Researcher: The binder covers a mostly helical face, plus a short loop, of an Hpt domain protein from Oleidesulfovibrio. It is a nanobody, numbered sequentially along its chain.

Target: MATRPMELPVFAPDEAAQHLGLRREDVLYLAGMFLQDVKAWRETLETVAVQPDLLRAAAHRLKGEAANLGAQALRAAAFALESAILSGSCRVQTEELRLALLAELEAFAQEMHDGWQGKEAGVSKVTD

Starting binder: EVQLLESGGGLVQPGGSLRLSCAASGRTSSILLMGWFRQAPGKGREFVATIRWDDGSTYYGDSVKGRFTISRDNSKNTAYLQMNSLRAEDTAVYYCAAYGRDPGYGGVFILHEYWGQGTQVTVSS

Structure prediction before any mutation:
């Protein structure tokens, strides 16, 4: 067996900062604004679930968003789904990848919610 | 959908000041963040400053903190960079950038980066 891929982080803000050329604080701001989009992304992935060309296009766009925001696990899931559709994978495999993508979407959303509150509140109160 | 037009560059002596302007037009309601970057000959693009469009929060690069001030005028959709105590190492092309959350396919929003054409700042005796 070849080497296993490393588990990808849900959120890599320093990589996103390098990618966008911004300070980490601005990346956190932009990633936090993505929370407003989560419902729309979920609904899109559900609506196009049985329409391969539309699902591929949605995966492609979400892959780009995830790259910009440092959502490495989300990006990988979107890439896998896009790649499977382009390869002509069966509907069972495509559906499994779509559900995995939805799971990573929710994981990123939860990380943005918990990370902001946990990082700022906990560190400030503890260190003083 | 967003166009950025920089102005205010030029030649200035060390210790002098310049004020850069970046006027945004088009779909400006989508702008979340505006900022300035610079690129000296033979170097990569360097972060200078950003300002959040909603509350005016600012961040500065370490090399310009204390000398440069970014500000905004939301009524004119314009960001300004006041550059004081200029040094030879501030010589560069300065680029305005904006980061917007634009409508995308299927009712989702997409982060877009917009860039101006650049304006030359030269600090020389």
């Amino acid at each position: 067996m070849a080497t296993r891929p490393m588990e990808l982080p849900v959120f890599a803000p320093d990589e996103a900062a390098q990618h966008l050329g911004l300070r980490r604080e601005d990346v956190l701001y932009l990633a936090g604004m993505f929370l407003q989009d989560v419902k729309a992304w979920r609904e899109t992935l559900e609506t196009v679930a049985v329409q391969p060309d539309l699902l591929r296009a949605a995966a492609h766009r979400l892959k780009g968003e995830a790259a910009n925001l440092g959502a490495q696990a989300l990006r990988a899931a979107a890439f896998a789904l896009e790649s499977a559709i382009l390869s002509g994978s069966c509907r069972v495999q495509t559906e499994e990848l779509r559900l995995a993508l939805l799971a990573e979407l929710e994981a990123f959303a939860q990380e943005m919610h918990d990370g902001w509150q946990g990082k700022e509140a906990g560190v400030s109160k503890v260190t003083d | 959908e967003v166009q950025l037009l920089e102005s205010g560059g030029g030649l200035v002596q060390p210790g002098g000041s310049l004020r850069l302007s970046c006027a945004a037009s088009g779909r400006t309601s989508s702008i979340l963040l505006m900022g300035w970057f610079r690129q000296a000959p033979g170097k990569g693009r360097e972060f200078v400053a950003t300002i959040r469009w909603d509350d005016g929060s600012t961040y500065y690069g370490d090399s310009v903190k204390g000398r440069f001030t970014i500000s905004r005028d939301n009524s004119k959709n314009t960001a300004y960079l006041q550059m004081n105590s200029l040094r030879a190492e501030d010589t560069a092309v300065y680029y305005c950038a904006a980061y917007g959350r634009d409508p995308g396919y299927g009712g989702v929003f997409i982060l877009h980066e917009y860039w101006g054409q650049g304006t030359q700042v030269t600090v020389s005796s």

Modeller: Every structure and binding effect here is a computed judgement, with nothing measured.

Researcher: Is the mutant with tyrosine 105 to phenylalanine and isoleucine 110 to glutamate, both in CDR3, a downgrade from the start?

Modeller: No, a predicted upgrade, so it becomes the parent sequence. Phe105 keeps tyrosine's contacts with target Leu54 and Arg61, adding Thr44, Ala57 and Ala58. Glu110 trades packing on target Trp41 and Glu65 for a salt bridge to Arg61. Either mutation could be responsible.

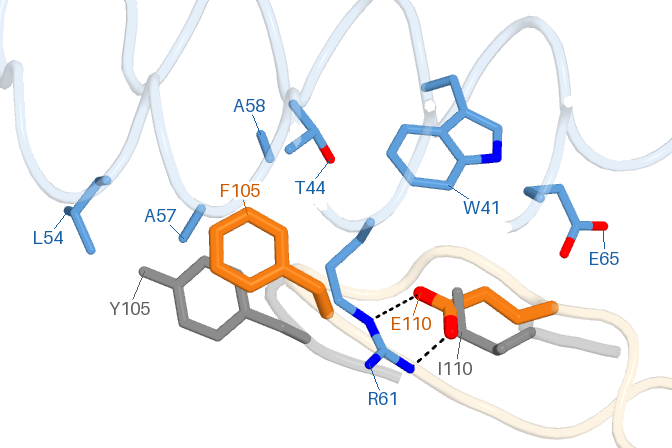
Tyrosine 105 to phenylalanine and isoleucine 110 to glutamate, old side chains gray and new orange, with target residues including Leu54 and Arg61 blue. Throughout, dashed lines are the polar contacts of just the one model drawn; some don't hold up in repeat predictions, and the text doesn't count them.

Researcher: Do phenylalanine 105 to aspartate and histidine 112 to tyrosine, in CDR3, outperform the parent sequence?

Modeller: No, the mutant is predicted to underperform. Asp105 loses all the ring's contacts, probably being too short and polar for that largely nonpolar patch. Neither residue at 112 touches the target steadily.

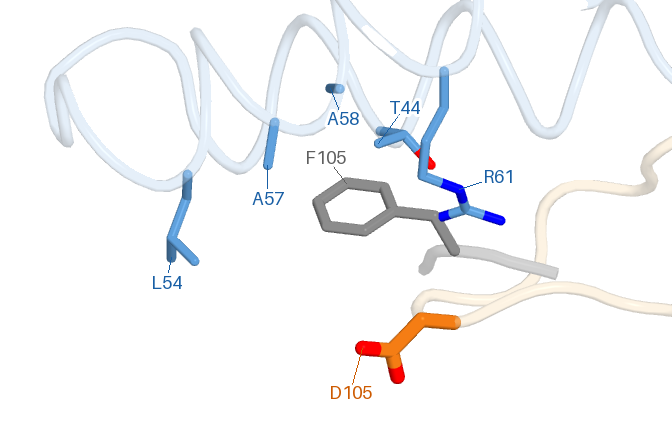
Phenylalanine 105 to aspartate, with target Leu54, Ala57 and Arg61.

Researcher: With arginine 52 to valine in CDR2 and arginine 101 to aspartate in CDR3, is binding tighter?

Modeller: No, it is predicted to be far weaker. Val52 still rests against target Tyr29. But Arg101 hydrogen-bonded to target Gln36 and paired with Asp37, whereas Asp101 puts a negative charge beside that acid, so repulsion plausibly contributes.

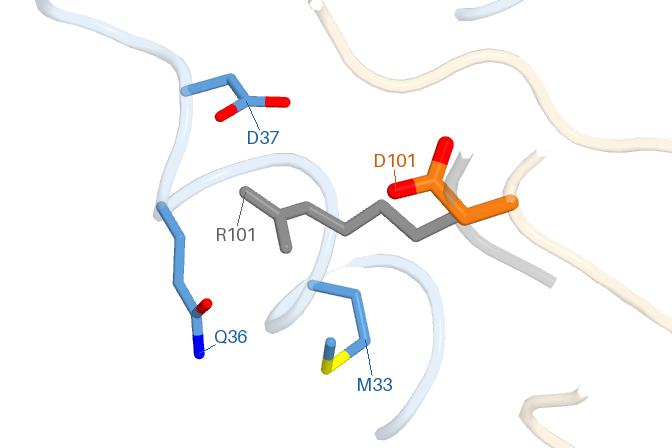
Arginine 101 to aspartate, with target Gln36 and Asp37.

Researcher: Suppose we introduce tyrosine 99 to asparagine in CDR3. What happens?

Modeller: Binding would probably weaken greatly. Tyr99 lies against target Leu22 and Leu30, which a small polar amide seems ill suited to cover. The mutant has no reliable modelled placement.

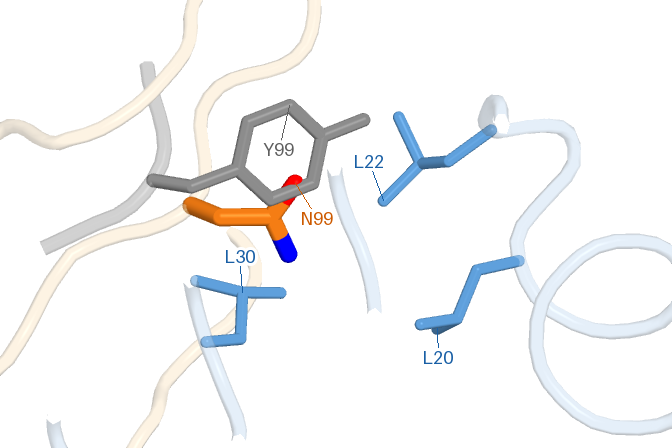
Tyrosine 99 to asparagine, with target Leu20, Leu22 and Leu30.

Researcher: Are threonine 50 to isoleucine and tyrosine 59 to arginine in CDR2, with glycine 107 to alanine and phenylalanine 109 to glutamine in CDR3, a downgrade?

Modeller: Yes, a predicted downgrade. Ile50 cannot make threonine's hydrogen bond to target Asp26. Arg59 gives up contact with target Arg23 for salt bridges to Glu25 and Asp26, apparently insufficient compensation. Positions 107 and 109 only graze the target, before and after.

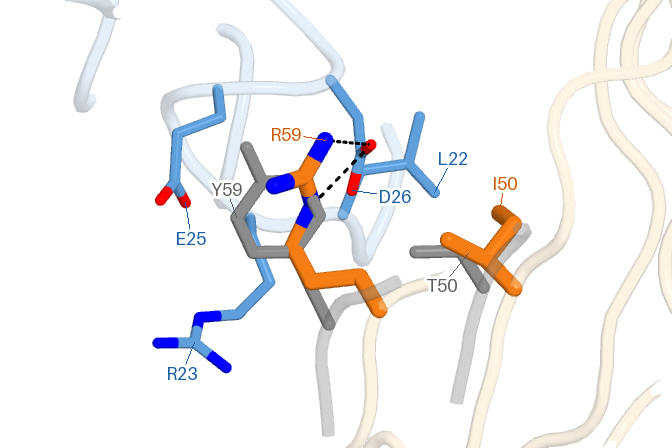
Tyrosine 59 to arginine and threonine 50 to isoleucine, with target Glu25 and Asp26.

Researcher: Does leucine 33 to lysine in CDR1, with tyrosine 99 to methionine, outperform the parent sequence?

Modeller: No, it is predicted to underperform badly, with no dependable binding position. Leu33 and Tyr99 both touch target Leu22. Adding a charge or removing the ring could each disrupt that nonpolar cluster.

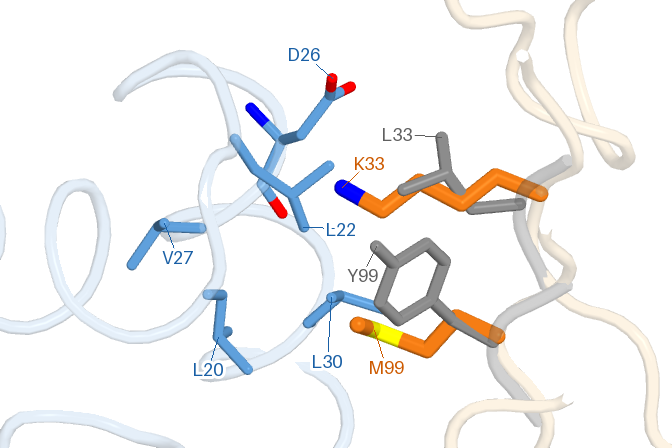
Leucine 33 to lysine and tyrosine 99 to methionine, overlaid on the earlier design's pose, with target Leu22 and Asp26.

Researcher: Do tyrosine 59 to phenylalanine, phenylalanine 105 to tyrosine, phenylalanine 109 to tyrosine and CDR3's leucine 111 to glutamate tighten binding?

Modeller: No, predicted binding is much weaker, and the placement is uncertain. Leu111 sat against target Leu30 and Asn68, its backbone bonded to Glu65. An acid there seems unfavorable, but the other three mutations may share the blame.

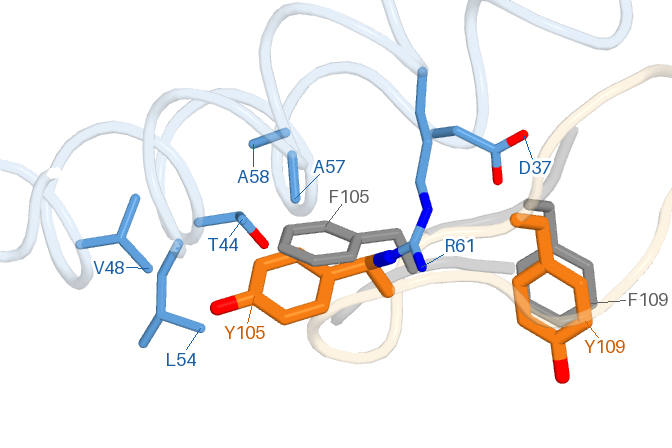
Phenylalanines 105 and 109 to tyrosine, with target Asp37, Leu54 and Arg61.

Researcher: What would arginine 52 to histidine do?

Modeller: Binding would likely improve, and this becomes the parent sequence. Arg52 was only leaning on target Tyr29. His52 keeps that contact and hydrogen-bonds to Asp26, suggesting that a compact polar ring fits well between them.

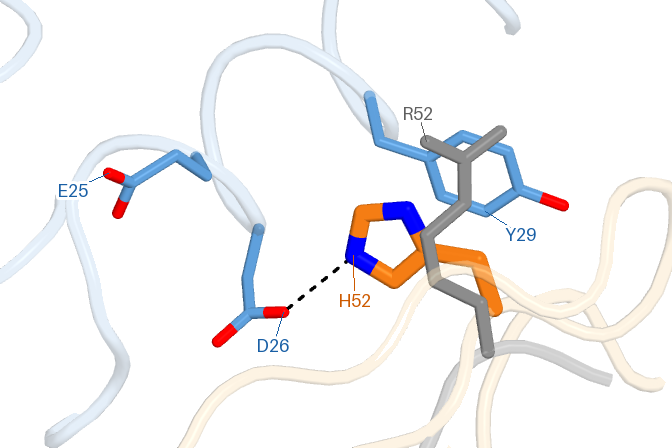
Arginine 52 to histidine, with target Asp26 and Tyr29.

Researcher: Is glycine 104 to arginine with glutamate 110 to aspartate, both in CDR3, a downgrade?

Modeller: Yes, according to the prediction. Position 104 makes no steady contact either way, and Asp110 still pairs with target Arg61 near Glu65. Binder Phe105 loses target Thr44 and Ala58, so the shorter acid or the loss of flexible glycine may shift the loop.

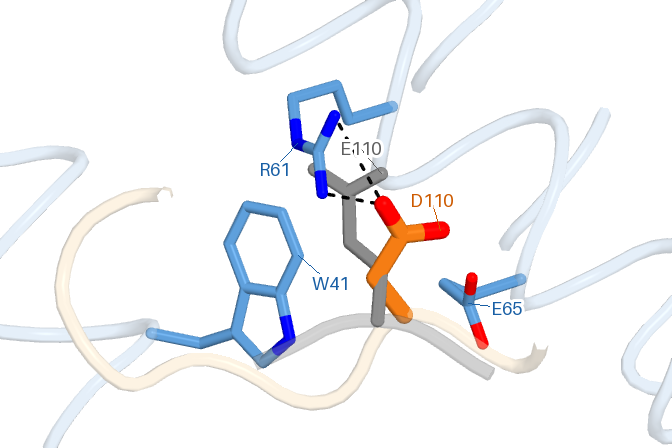
Glutamate 110 to aspartate, with target Arg61 and Glu65.

Researcher: Do leucine 33 to tyrosine and tyrosine 59 to phenylalanine outperform the parent sequence?

Modeller: No, they are predicted to fall far short. Tyr33 hydrogen-bonds to target Asp26 but loses leucine's contacts with Tyr29 and Leu30. Phe59 leaves target Glu25 for the Gly21 to Arg23 loop, suggesting that the binder shifts.

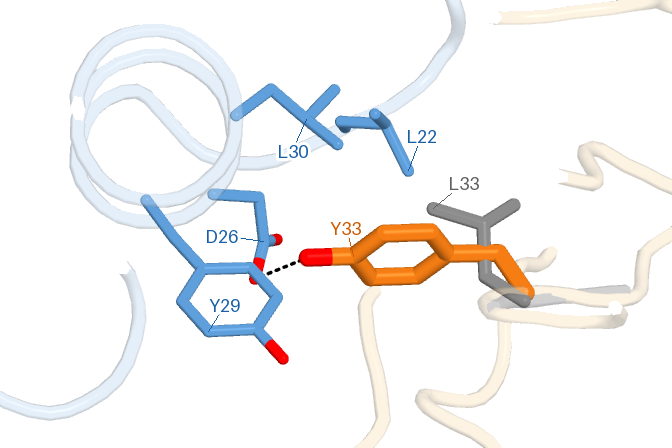
Leucine 33 to tyrosine, the old binder overlaid on the new pose, with target Asp26, Tyr29 and Leu30.

Researcher: Is binding tighter with leucine 33 to isoleucine, histidine 52 to arginine, and CDR3's valine 108 to phenylalanine and glutamate 110 to tyrosine?

Modeller: No, it is predicted to be weaker. Ile33 keeps leucine's partners, Arg52 pairs with target Asp26, and Phe108 extends from Ala40 and Trp41 to Thr44 and Arg61. Tyr110 forfeits the Arg61 salt bridge, a possible cost, as is undoing His52.

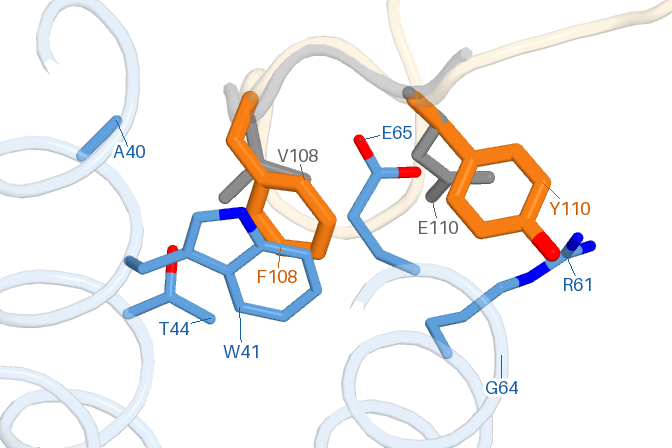
Valine 108 to phenylalanine and glutamate 110 to tyrosine, with target Trp41 and Arg61.

Researcher: Suppose we introduce tyrosine 99 to phenylalanine?

Modeller: Probably little change in binding, so the parent sequence stays. The ring keeps target Leu22 and also touches Leu30, suggesting that the hydroxyl is dispensable.

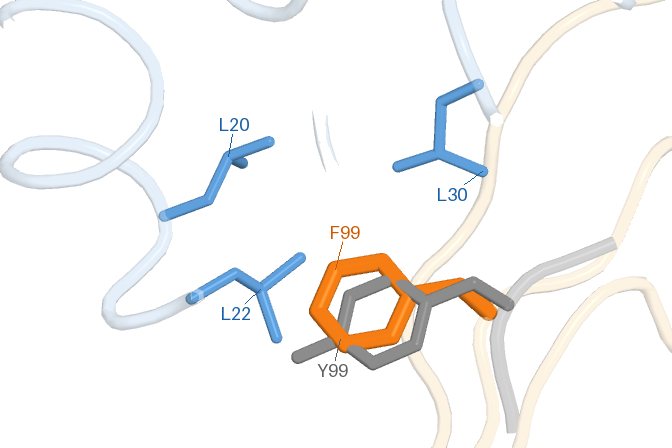
Tyrosine 99 to phenylalanine, with target Leu22 and Leu30.

Researcher: Is aspartate 54 to isoleucine, in CDR2, a downgrade?

Modeller: No, it is predicted to be a lateral move, and is not kept. The backbone hydrogen bond to target Tyr29 survives. The side chain trades its bond and packing there for contact with Met33, apparently an even exchange.

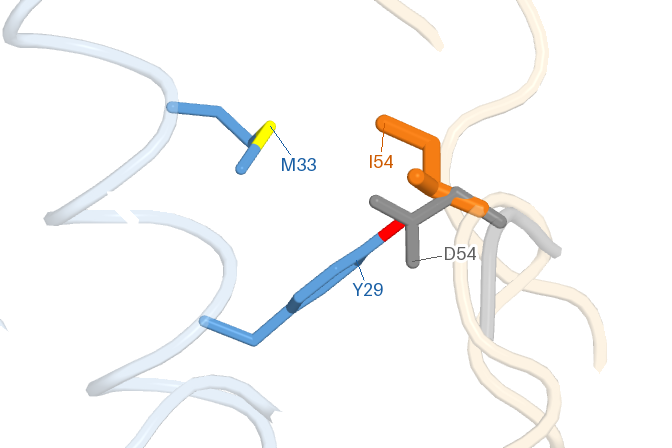
Aspartate 54 to isoleucine, with target Tyr29 and Met33.

Researcher: Do leucine 33 to tyrosine and valine 108 to tyrosine outperform the parent sequence?

Modeller: No, they are predicted to underperform. Tyr108 adds target Asp37 and Thr44 to valine's contacts, but Tyr33 again gives up Tyr29 and Leu30, which may outweigh that gain.

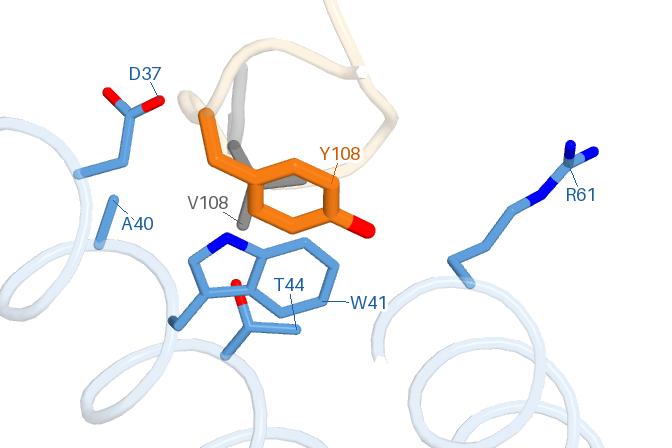
Valine 108 to tyrosine, with target Asp37, Trp41 and Thr44.

Researcher: Does leucine 33 to phenylalanine alone tighten binding?

Modeller: No, predicted binding is far weaker. Phe33 swaps target Tyr29 for Leu22, and neighboring binder Leu32 loses its backbone bond to Tyr29, as in both Tyr33 mutants. An aromatic ring seems too bulky here.

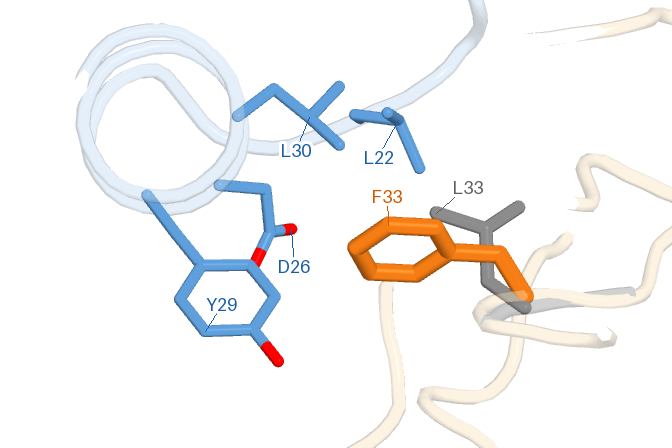
Leucine 33 to phenylalanine, the old binder overlaid on the new pose, with target Leu22 and Tyr29.

Researcher: What if we combine aspartate 54 to isoleucine, tyrosine 99 to phenylalanine, valine 108 to leucine and CDR3's glycine 100 to alanine?

Modeller: Binding would likely improve, making this the parent sequence. Longer Leu108 keeps target Ala40 and Trp41 and reaches Thr44, which binder Phe105 and Gly106 release. Phe99 adds target Leu20, and Ile54 rests on Tyr29. Ala100 has no steady contact but might stiffen the loop. The mutations at 54 and 99 were neutral alone, so the gain may come from the other two or the combination.

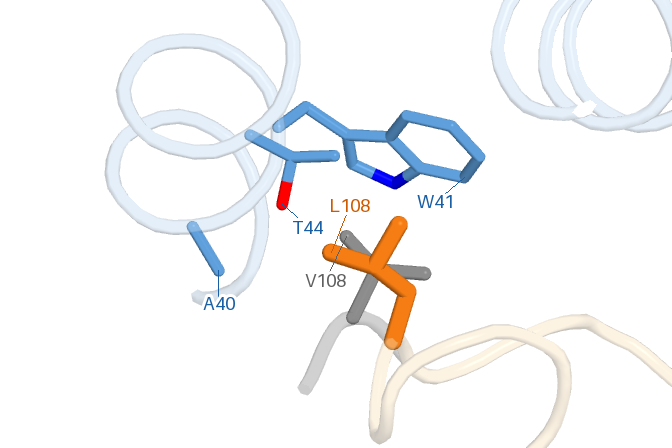
Valine 108 to leucine, with target Ala40, Trp41 and Thr44.

Researcher: Is arginine 101 to leucine a downgrade?

Modeller: Yes, a large predicted one. Leu101 only brushes target Met33, losing arginine's Gln36 contact and Asp37 salt bridge. Together with the aspartate mutant, this suggests that the site needs a positive charge.

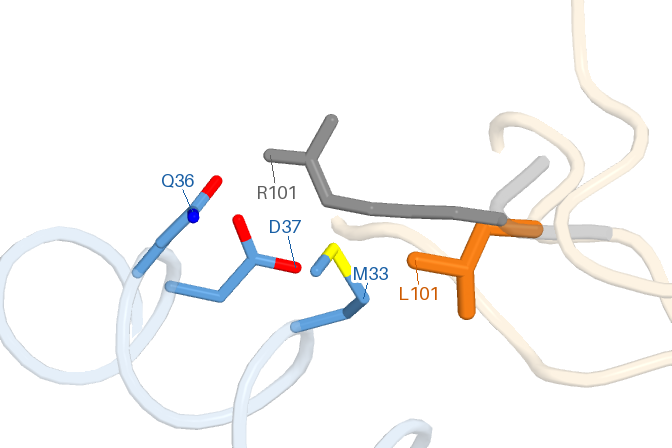
Arginine 101 to leucine, with target Met33, Gln36 and Asp37.

Researcher: Which design is best overall?

Modeller: The one carrying His52, Ile54, Phe99, Ala100, Phe105, Leu108 and Glu110. It is predicted to bind far better than the start, with a confidently modelled interface.

Final binder: EVQLLESGGGLVQPGGSLRLSCAASGRTSSILLMGWFRQAPGKGREFVATIHWIDGSTYYGDSVKGRFTISRDNSKNTAYLQMNSLRAEDTAVYYCAAFARDPGFGGLFELHEYWGQGTQVTVSS

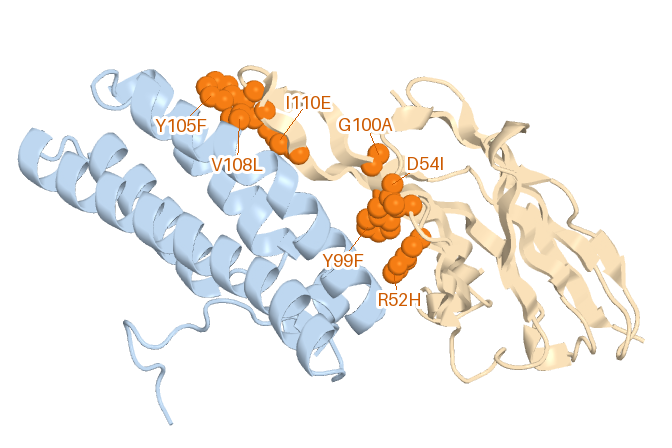
The final complex, target pale blue and binder pale orange, with side chains that differ from the start as orange spheres.

Researcher: So what does this target want?

Modeller: The predictions favor nonpolar packing alongside well-placed polar partners. They prefer leucine at binder position 33, against target Tyr29 and Leu30, and an aromatic ring at 99, against Leu22. Target Asp26 suits hydrogen bonds from Thr50 and His52, and Asp37 calls for Arg101. On evidence from combined mutations, they also favor Phe105 near target Ala57, Leu108 on Trp41, Glu110 opposite Arg61 and Leu111 against Leu30. Position 54 accepts aspartate or isoleucine.

They argue against aromatics at 33, a small polar residue at 99 and removing the positive charge at 101. More tentatively, avoid acids at 105 and 111.